User: What is the target, and where does the binder sit on it?

Target sequence: MDKRPNLCPLTLLKNGSKARIAYFTAGAQAEKRLKALGLAPGKEIVKISGLPFHGPVVVNVNHSQVALGYGLAQRVMVEVLDEGTTGR

Starting binder: SEIEKEAAKAKKEFEALLKETYDRMKKKMNKKQRKKLKKLLKKYRKRFNSVPKKDKREYYEHFKILAKQAIDAVEGGDNPDDLLEIMLVGPEGQ

Predicted structure:
Amino acid sequence: MDKRPNLCPLTLLKNGSKARIAYFTAGAQAEKRLKALGLAPGKEIVKISGLPFHGPVVVNVNHSQVALGYGLAQRVMVEVLDEGTTGR
Amino acid sequence: SEIEKEAAKAKKEFEALLKETYDRMKKKMNKKQRKKLKKLLKKYRKRFNSVPKKDKREYYEHFKILAKQAIDAVEGGDNPDDLLEIMLVGPEGQ
């Protein structure tokens, strides 16, 4: 029934999930910063952790951990490839 | 308790990290930028203080990665305004 990609902002991705970056909802300057950190459309990431307290979000990309401030992480739209376990 | 002891340790480490972050980043900043950096770091301190004790260690570890990225960027010659307006902005900032 549901034919659309499973898209969400990075901030709503479950911890431990694997996802692919779909696009950014950010201006050109923020996009340049994201790309400098190794985040680009088509890249696969694993969300290592994010706390419900609007703190920095940590992902694994290119075999490295990258932290994004919460505001910037909200602007990263991802397609969920493999959901993590329930957030324990 | 164990949770209280770990939270106190995390707070001590977090405060040291805030000081290091400011001291290293300010070297590449003018007075206006330094004032904005202080405000941003104060917001991170306020958020850290509001996080439940059991989660303070994880909050510190996340911020540590973000702070290192910011320090490396500014010491590598990146424009401080990009860090102040984009990289370090949290939910309470515009």

Expert: The target is a FeoA family protein from Thermoanaerobacteraceae. Its site spans a loop carrying L51, F53, H54 and P56, strand residues including S49, V58 and A67, and helical residues such as Q29 and R33. The 94-residue minibinder meets it through helices 2, 3 and 4 and nearby loops. All structures and binding outcomes here are computed rather than measured.

User: What does I86N do in binder helix 4?

Expert: I86 rests against target Q29, A30, R33 and L72, and the edit is predicted to diminish binding. Asparagine keeps R33 and L72 and forms a backbone hydrogen bond with target G69, but loses Q29 and A30. This patch probably prefers a nonpolar side chain, and I86 stays.

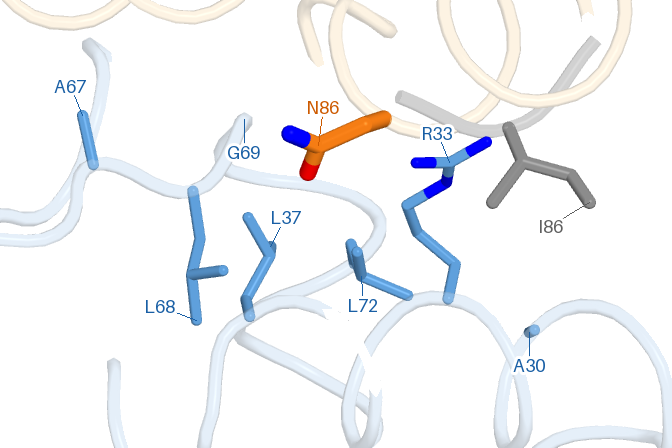
I86N beside target A30, R33, G69 and L72, with the old side chain gray, the new one orange and target residues blue. Only one of the repeated predictions is pictured each time, with dashes for its possible hydrogen bonds; the text follows the consensus of the predictions, so the two can differ.

User: And G90S, in the binder's tail loop?

Expert: G90 has no lasting contact with the target. Predicted binding is essentially unchanged. Serine reaches target H54, apparently to little benefit, so the starting design remains the best so far.

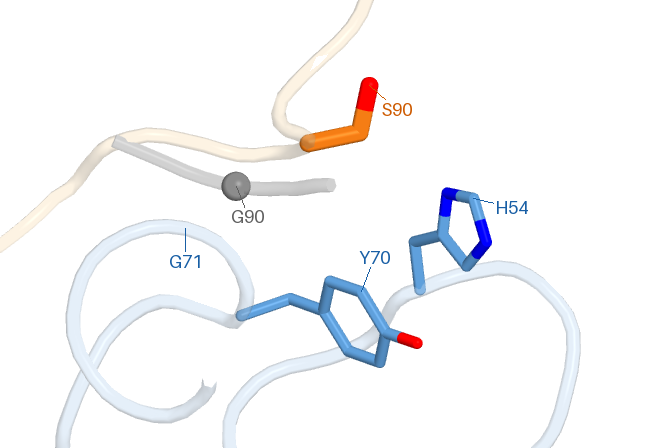
G90S near target H54, Y70 and G71, with the old binder overlaid on the new pose.

User: What about E58Q in helix 3?

Expert: E58 lies against target L51. The predicted effect is neutral, and the edit is not kept. Glutamine retains L51 and hydrogen bonds to target S49, suggesting that an uncharged polar side chain of similar shape serves equally well in this design.

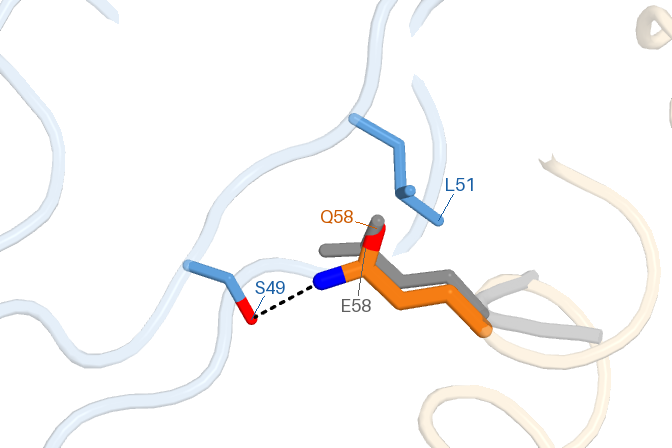
E58Q with target S49 and L51.

User: How does D55W fare in the same helix?

Expert: D55 touches target F53. The variant is predicted to bind about as well as before. Tryptophan spreads over target L51, P52 and F53, but losses elsewhere, including binder H62's hydrogen bond to the target P56 backbone, may offset that. D55 stays.

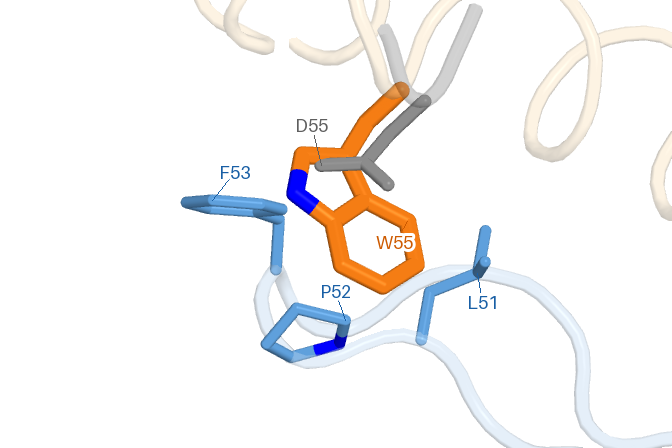
D55W with target L51, P52 and F53.

User: What happens with H62A, also in helix 3?

Expert: H62 contacts target S49, G50, P56 and V58, hydrogen bonding to S49 and the P56 backbone. The edit is predicted to boost binding greatly. Alanine touches only P56, while binder D55 gains target L51 and binder E58 forms a salt bridge with target R88. Histidine may crowd this spot despite its hydrogen bonds, whereas a methyl group lets the helix settle. This becomes the best design so far.

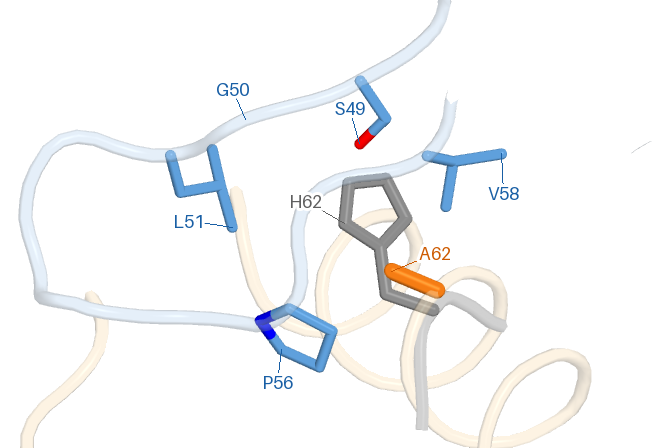
H62A with target S49, G50, P56 and V58.

User: Building on that, what do R47Y, A62V and L66F do together?

Expert: R47, in helix 2, grazes target F53 and H54. In helix 3, A62 meets target P56, and L66 meets P56, A67 and L68. The predicted effect is strongly negative, so all three are dropped. Tyrosine contacts target H54, valine keeps P56 and phenylalanine adds G69, but binder D55, Y59 and I65 lose contacts. Extra bulk may displace helix 3, though no single edit can be blamed.

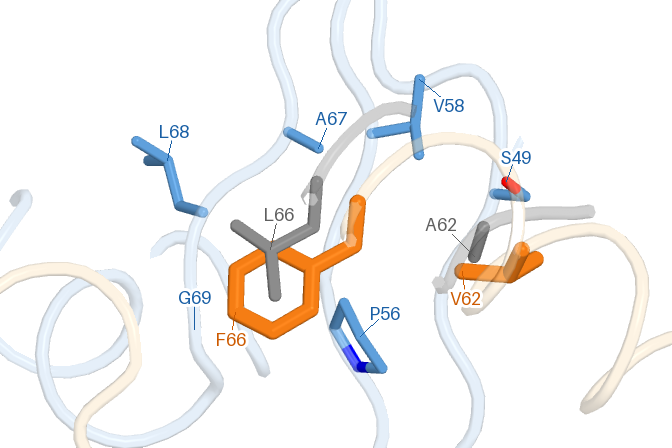
L66F and A62V with target P56, A67, L68 and G69.

User: What about R47E alone?

Expert: R47 only skims target F53 and H54, and reversing its charge is predicted to boost binding. Glutamate lies against H54 and hydrogen bonds to the target G55 backbone. A carboxylate can accept a bond from a backbone amide, which arginine's side chain cannot, and that likely suits this loop. R47E joins H62A in the best design so far.

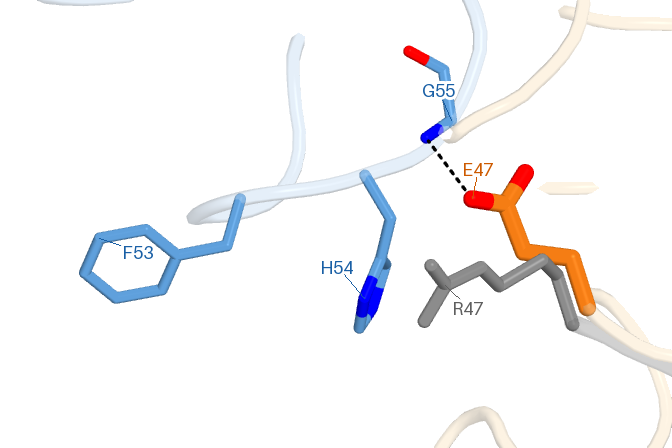
R47E with target F53, H54 and G55.

User: And L83I in helix 4?

Expert: L83 hardly reaches target R33. Predicted binding holds level, and the edit is left out. Isoleucine has no persistent target contact, so this position seems peripheral.

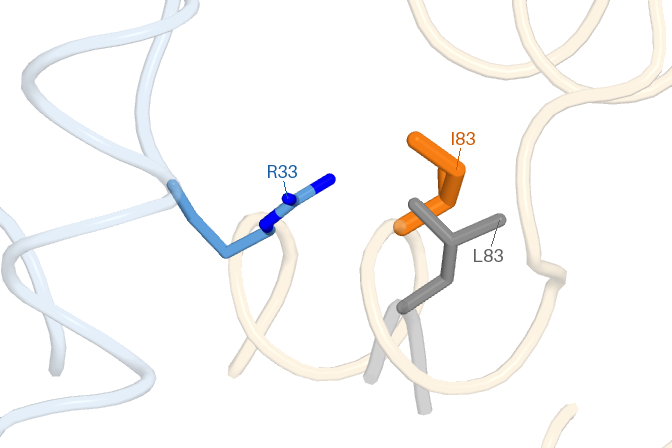
L83I with target R33.

User: What comes of E58Y, Y59S and Q69L in helix 3?

Expert: E58 now hydrogen bonds to target S49, touches L51 and pairs with R88. Binder Y59 covers target L51, G55 and P56, while binder Q69 contacts target V66 and A67 and bonds to the A67 backbone. The combination is predicted to diminish binding severely and is discarded. No reliable pose emerges, so the new contacts are unknown. Removing polar anchors and aromatic packing at once is a plausible cause.

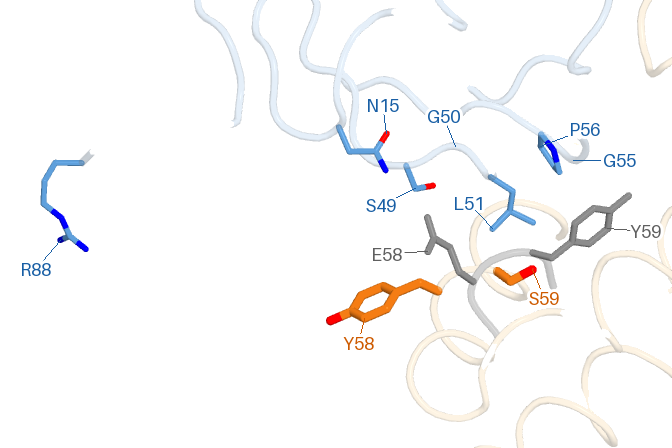
E58Y and Y59S with target S49, L51, P56 and R88.

User: How about A62Q and Q69W, with V89S in the tail?

Expert: A62 sits on target P56, Q69 holds target V66 and A67, and V89 brushes target G69, Y70 and G71. The predicted effect is heavily negative, and none is kept. The binder adopts a different pose: glutamine bonds to target N15, S49 and G50, serine bonds to the H54 and Y70 backbones, and tryptophan touches A67 without the former hydrogen bond. The larger side chains may not fit the earlier arrangement, but their effects cannot be separated.

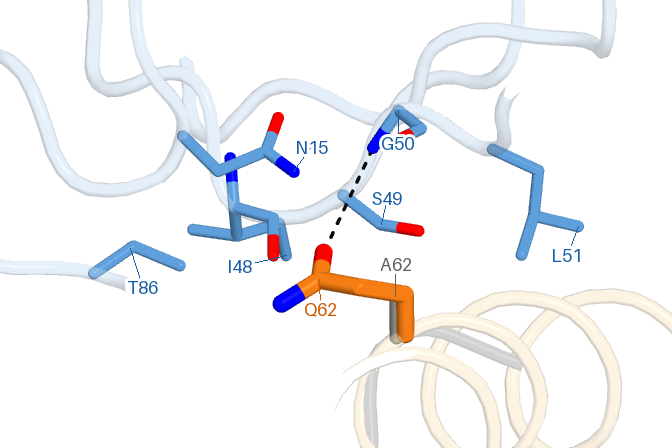
A62Q near target N15, S49, G50 and L51, with the old binder overlaid on the new pose.

User: What does L66I do?

Expert: L66 nestles against target P56, A67 and L68. The swap is predicted to diminish binding. Isoleucine loses L68, and binder I86 loses target L72. Branching nearer the backbone probably matches this surface less well, so leucine stays.

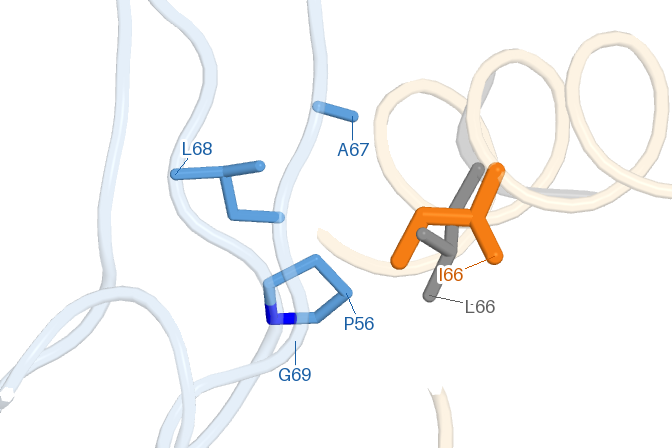
L66I with target P56, A67 and L68.

User: And E58Y by itself?

Expert: E58 engages target S49, L51 and R88. The predicted effect is negative, and glutamate is retained. Tyrosine finds no stable contact. Since glutamine is tolerated in the starting design, the position seems to favor a flexible polar side chain, with charge not necessarily decisive.

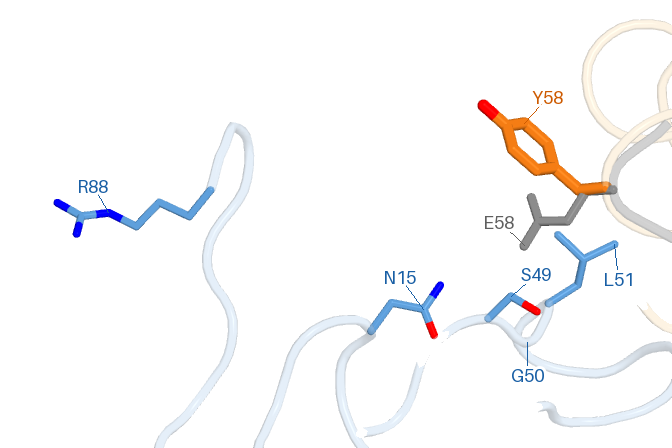
E58Y with target S49, L51 and R88.

User: What about E6D in helix 1, A70D in helix 3 and G90S?

Expert: Neither E6 nor A70 makes regular contact with the target, and G90 just grazes target G71. Together the edits are predicted to boost binding, giving a new best design so far. D6 still makes no steady contact, D70 forms a salt bridge with target R33 as binder D78 loses its own, and S90 makes a backbone hydrogen bond to target R75. Binder Q69 also gains target R33 and L37. The new salt bridge is a plausible contributor, given that G90S alone is neutral in the starting design, but no edit is isolated here.

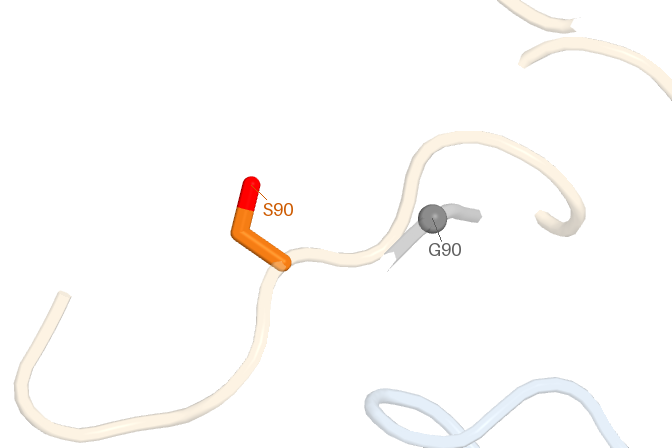
G90S with the old binder overlaid on the new pose and no target residue near enough to draw.

User: From there, what does F63L do in helix 3?

Expert: F63 makes only glancing contact with target P56. No real change in binding is predicted, and F63 stays. Leucine does settle against P56, but that seems to add little where binder Y59, A62 and L66 already surround the proline.

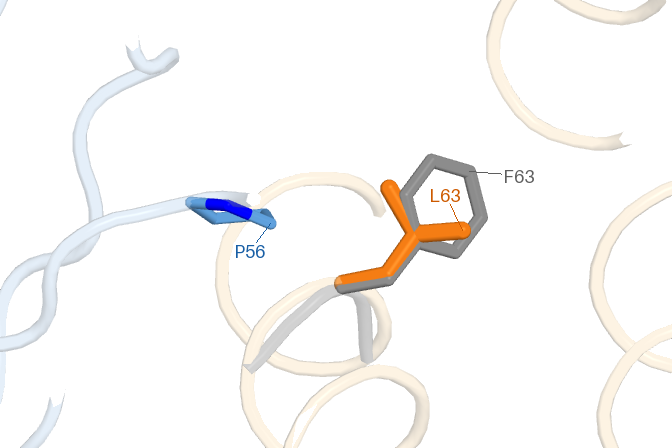
F63L with target P56.

User: How does Q69F fare?

Expert: Q69 touches target L37 and V66, bonds to the A67 backbone, and uses its own backbone to bond to R33. The edit is predicted to diminish binding sharply and is rejected. Phenylalanine contacts target L37, Q65 and V66, but the hydrogen bonds vanish and the binder's tail loses contacts. Nonpolar packing apparently cannot replace an amide that pairs with the target strand's backbone.

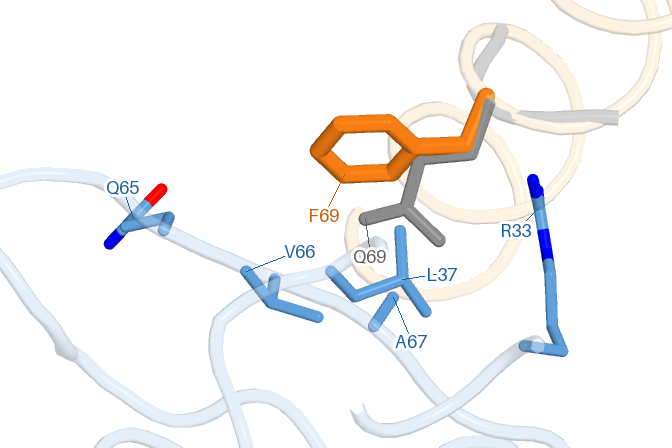
Q69F with target R33, L37, Q65, V66 and A67.

User: And A73D, further along helix 3?

Expert: A73 lightly touches target R33. The predicted effect is strongly negative, so alanine remains. Aspartate forms a salt bridge with R33, yet binder Q69 loses its backbone bond to that arginine and binder D82 loses target Q29. Another acid near binder D70 may repel it or pull R33 out of position.

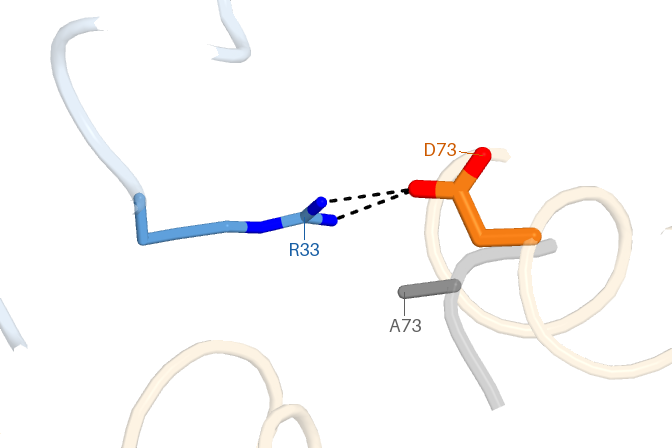
A73D with target R33.

User: What happens with D70T plus P91D and E92L in the tail?

Expert: D70 pairs with target R33, P91 rests on target Y70 and G71, and E92 touches target R75 while its backbone bonds to Q74. This variant is predicted to diminish binding and is set aside. Threonine and leucine hold no lasting contacts, and aspartate only skims G71 and Q74. The missing salt bridge, the loosened tail or both could be responsible.

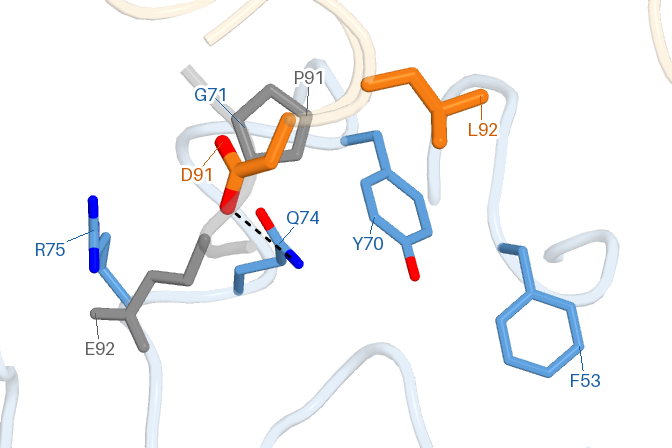
P91D and E92L with target Y70, G71, Q74 and R75.

User: What about I65T and L66F in helix 3, with S90N?

Expert: I65 lies across target V58, Q65 and A67, L66 covers target P56, A67 and L68, and S90 bonds to target R75. A large negative effect is predicted, and none carries forward. Threonine keeps only A67, phenylalanine adds target G69, and asparagine gives up R75 and scarcely reaches G71. A poorer fit over the strands may contribute. Both variants containing L66F fare badly, but neither isolates it.

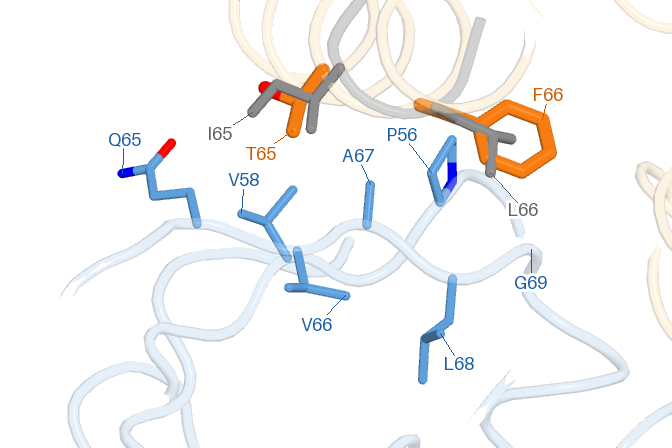
L66F and I65T with target P56, V58, Q65, A67 and L68.

User: And E47D, F63D and V89S?

Expert: E47 touches target H54 and bonds to the G55 backbone, F63 grazes target P56, and V89 contacts target G71 and R75. Predicted binding is much the same, and the edits are not adopted. D47 preserves its contacts and adds a hydrogen bond to H54, D63 stays marginal, and S89 lets go of the target. Gains and losses may cancel, or each may be small.

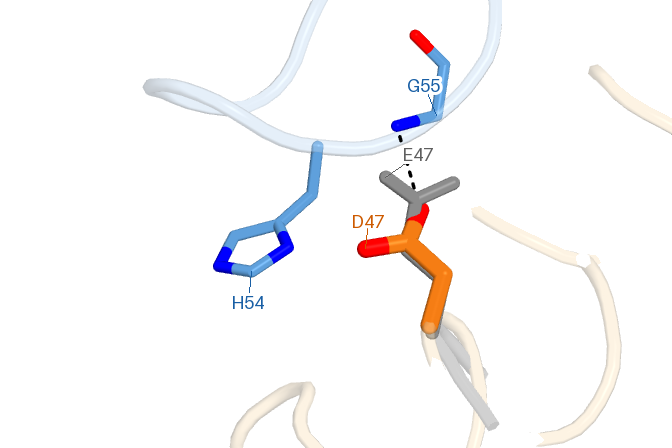
E47D with target H54 and G55.

User: Which design is best overall?

Expert: It carries E6D, R47E, H62A, A70D and G90S, which together are predicted to boost binding greatly over the start, with a confidently modelled interface.

Final binder: SEIEKDAAKAKKEFEALLKETYDRMKKKMNKKQRKKLKKLLKKYRKEFNSVPKKDKREYYEAFKILAKQDIDAVEGGDNPDDLLEIMLVSPEGQ

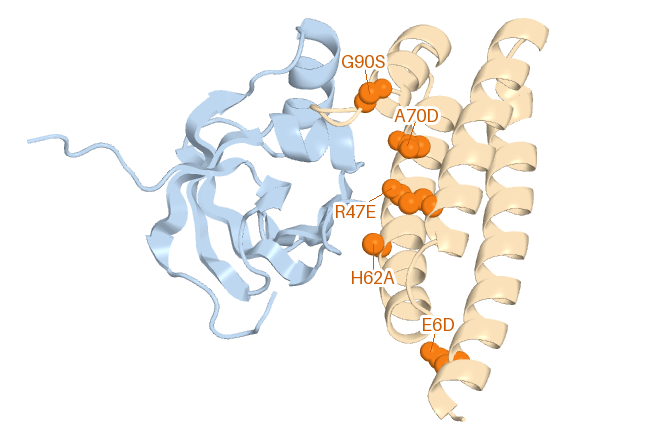
The whole final complex, with the target pale blue, the binder pale orange and side chains that differ from the start as orange spheres.

User: What does this target want from a binder?

Expert: The predictions favor a closely fitting helix 3. That means a small alanine at binder position 62 against target P56, leucine at 66 reaching target L68, and glutamine at 69 bonding to the target A67 backbone. Binder Y59 and I65 supply further packing, though neither is edited alone, and helix 4 does better with nonpolar isoleucine than asparagine at 86.

Around that core, they favor an acid at binder position 47 for target H54 and G55, and a flexible polar residue at 58 near target S49 and R88. Binder D70 facing target R33, and a tail lying along target Y70 to R75, look useful on the evidence of combined edits.

They argue against bulk at binder position 62, isoleucine and possibly phenylalanine at 66, aromatic rings at 58 or 69, and an extra acid at 73. A new contact, even a salt bridge, can lower predicted binding when it comes at the expense of those already in place.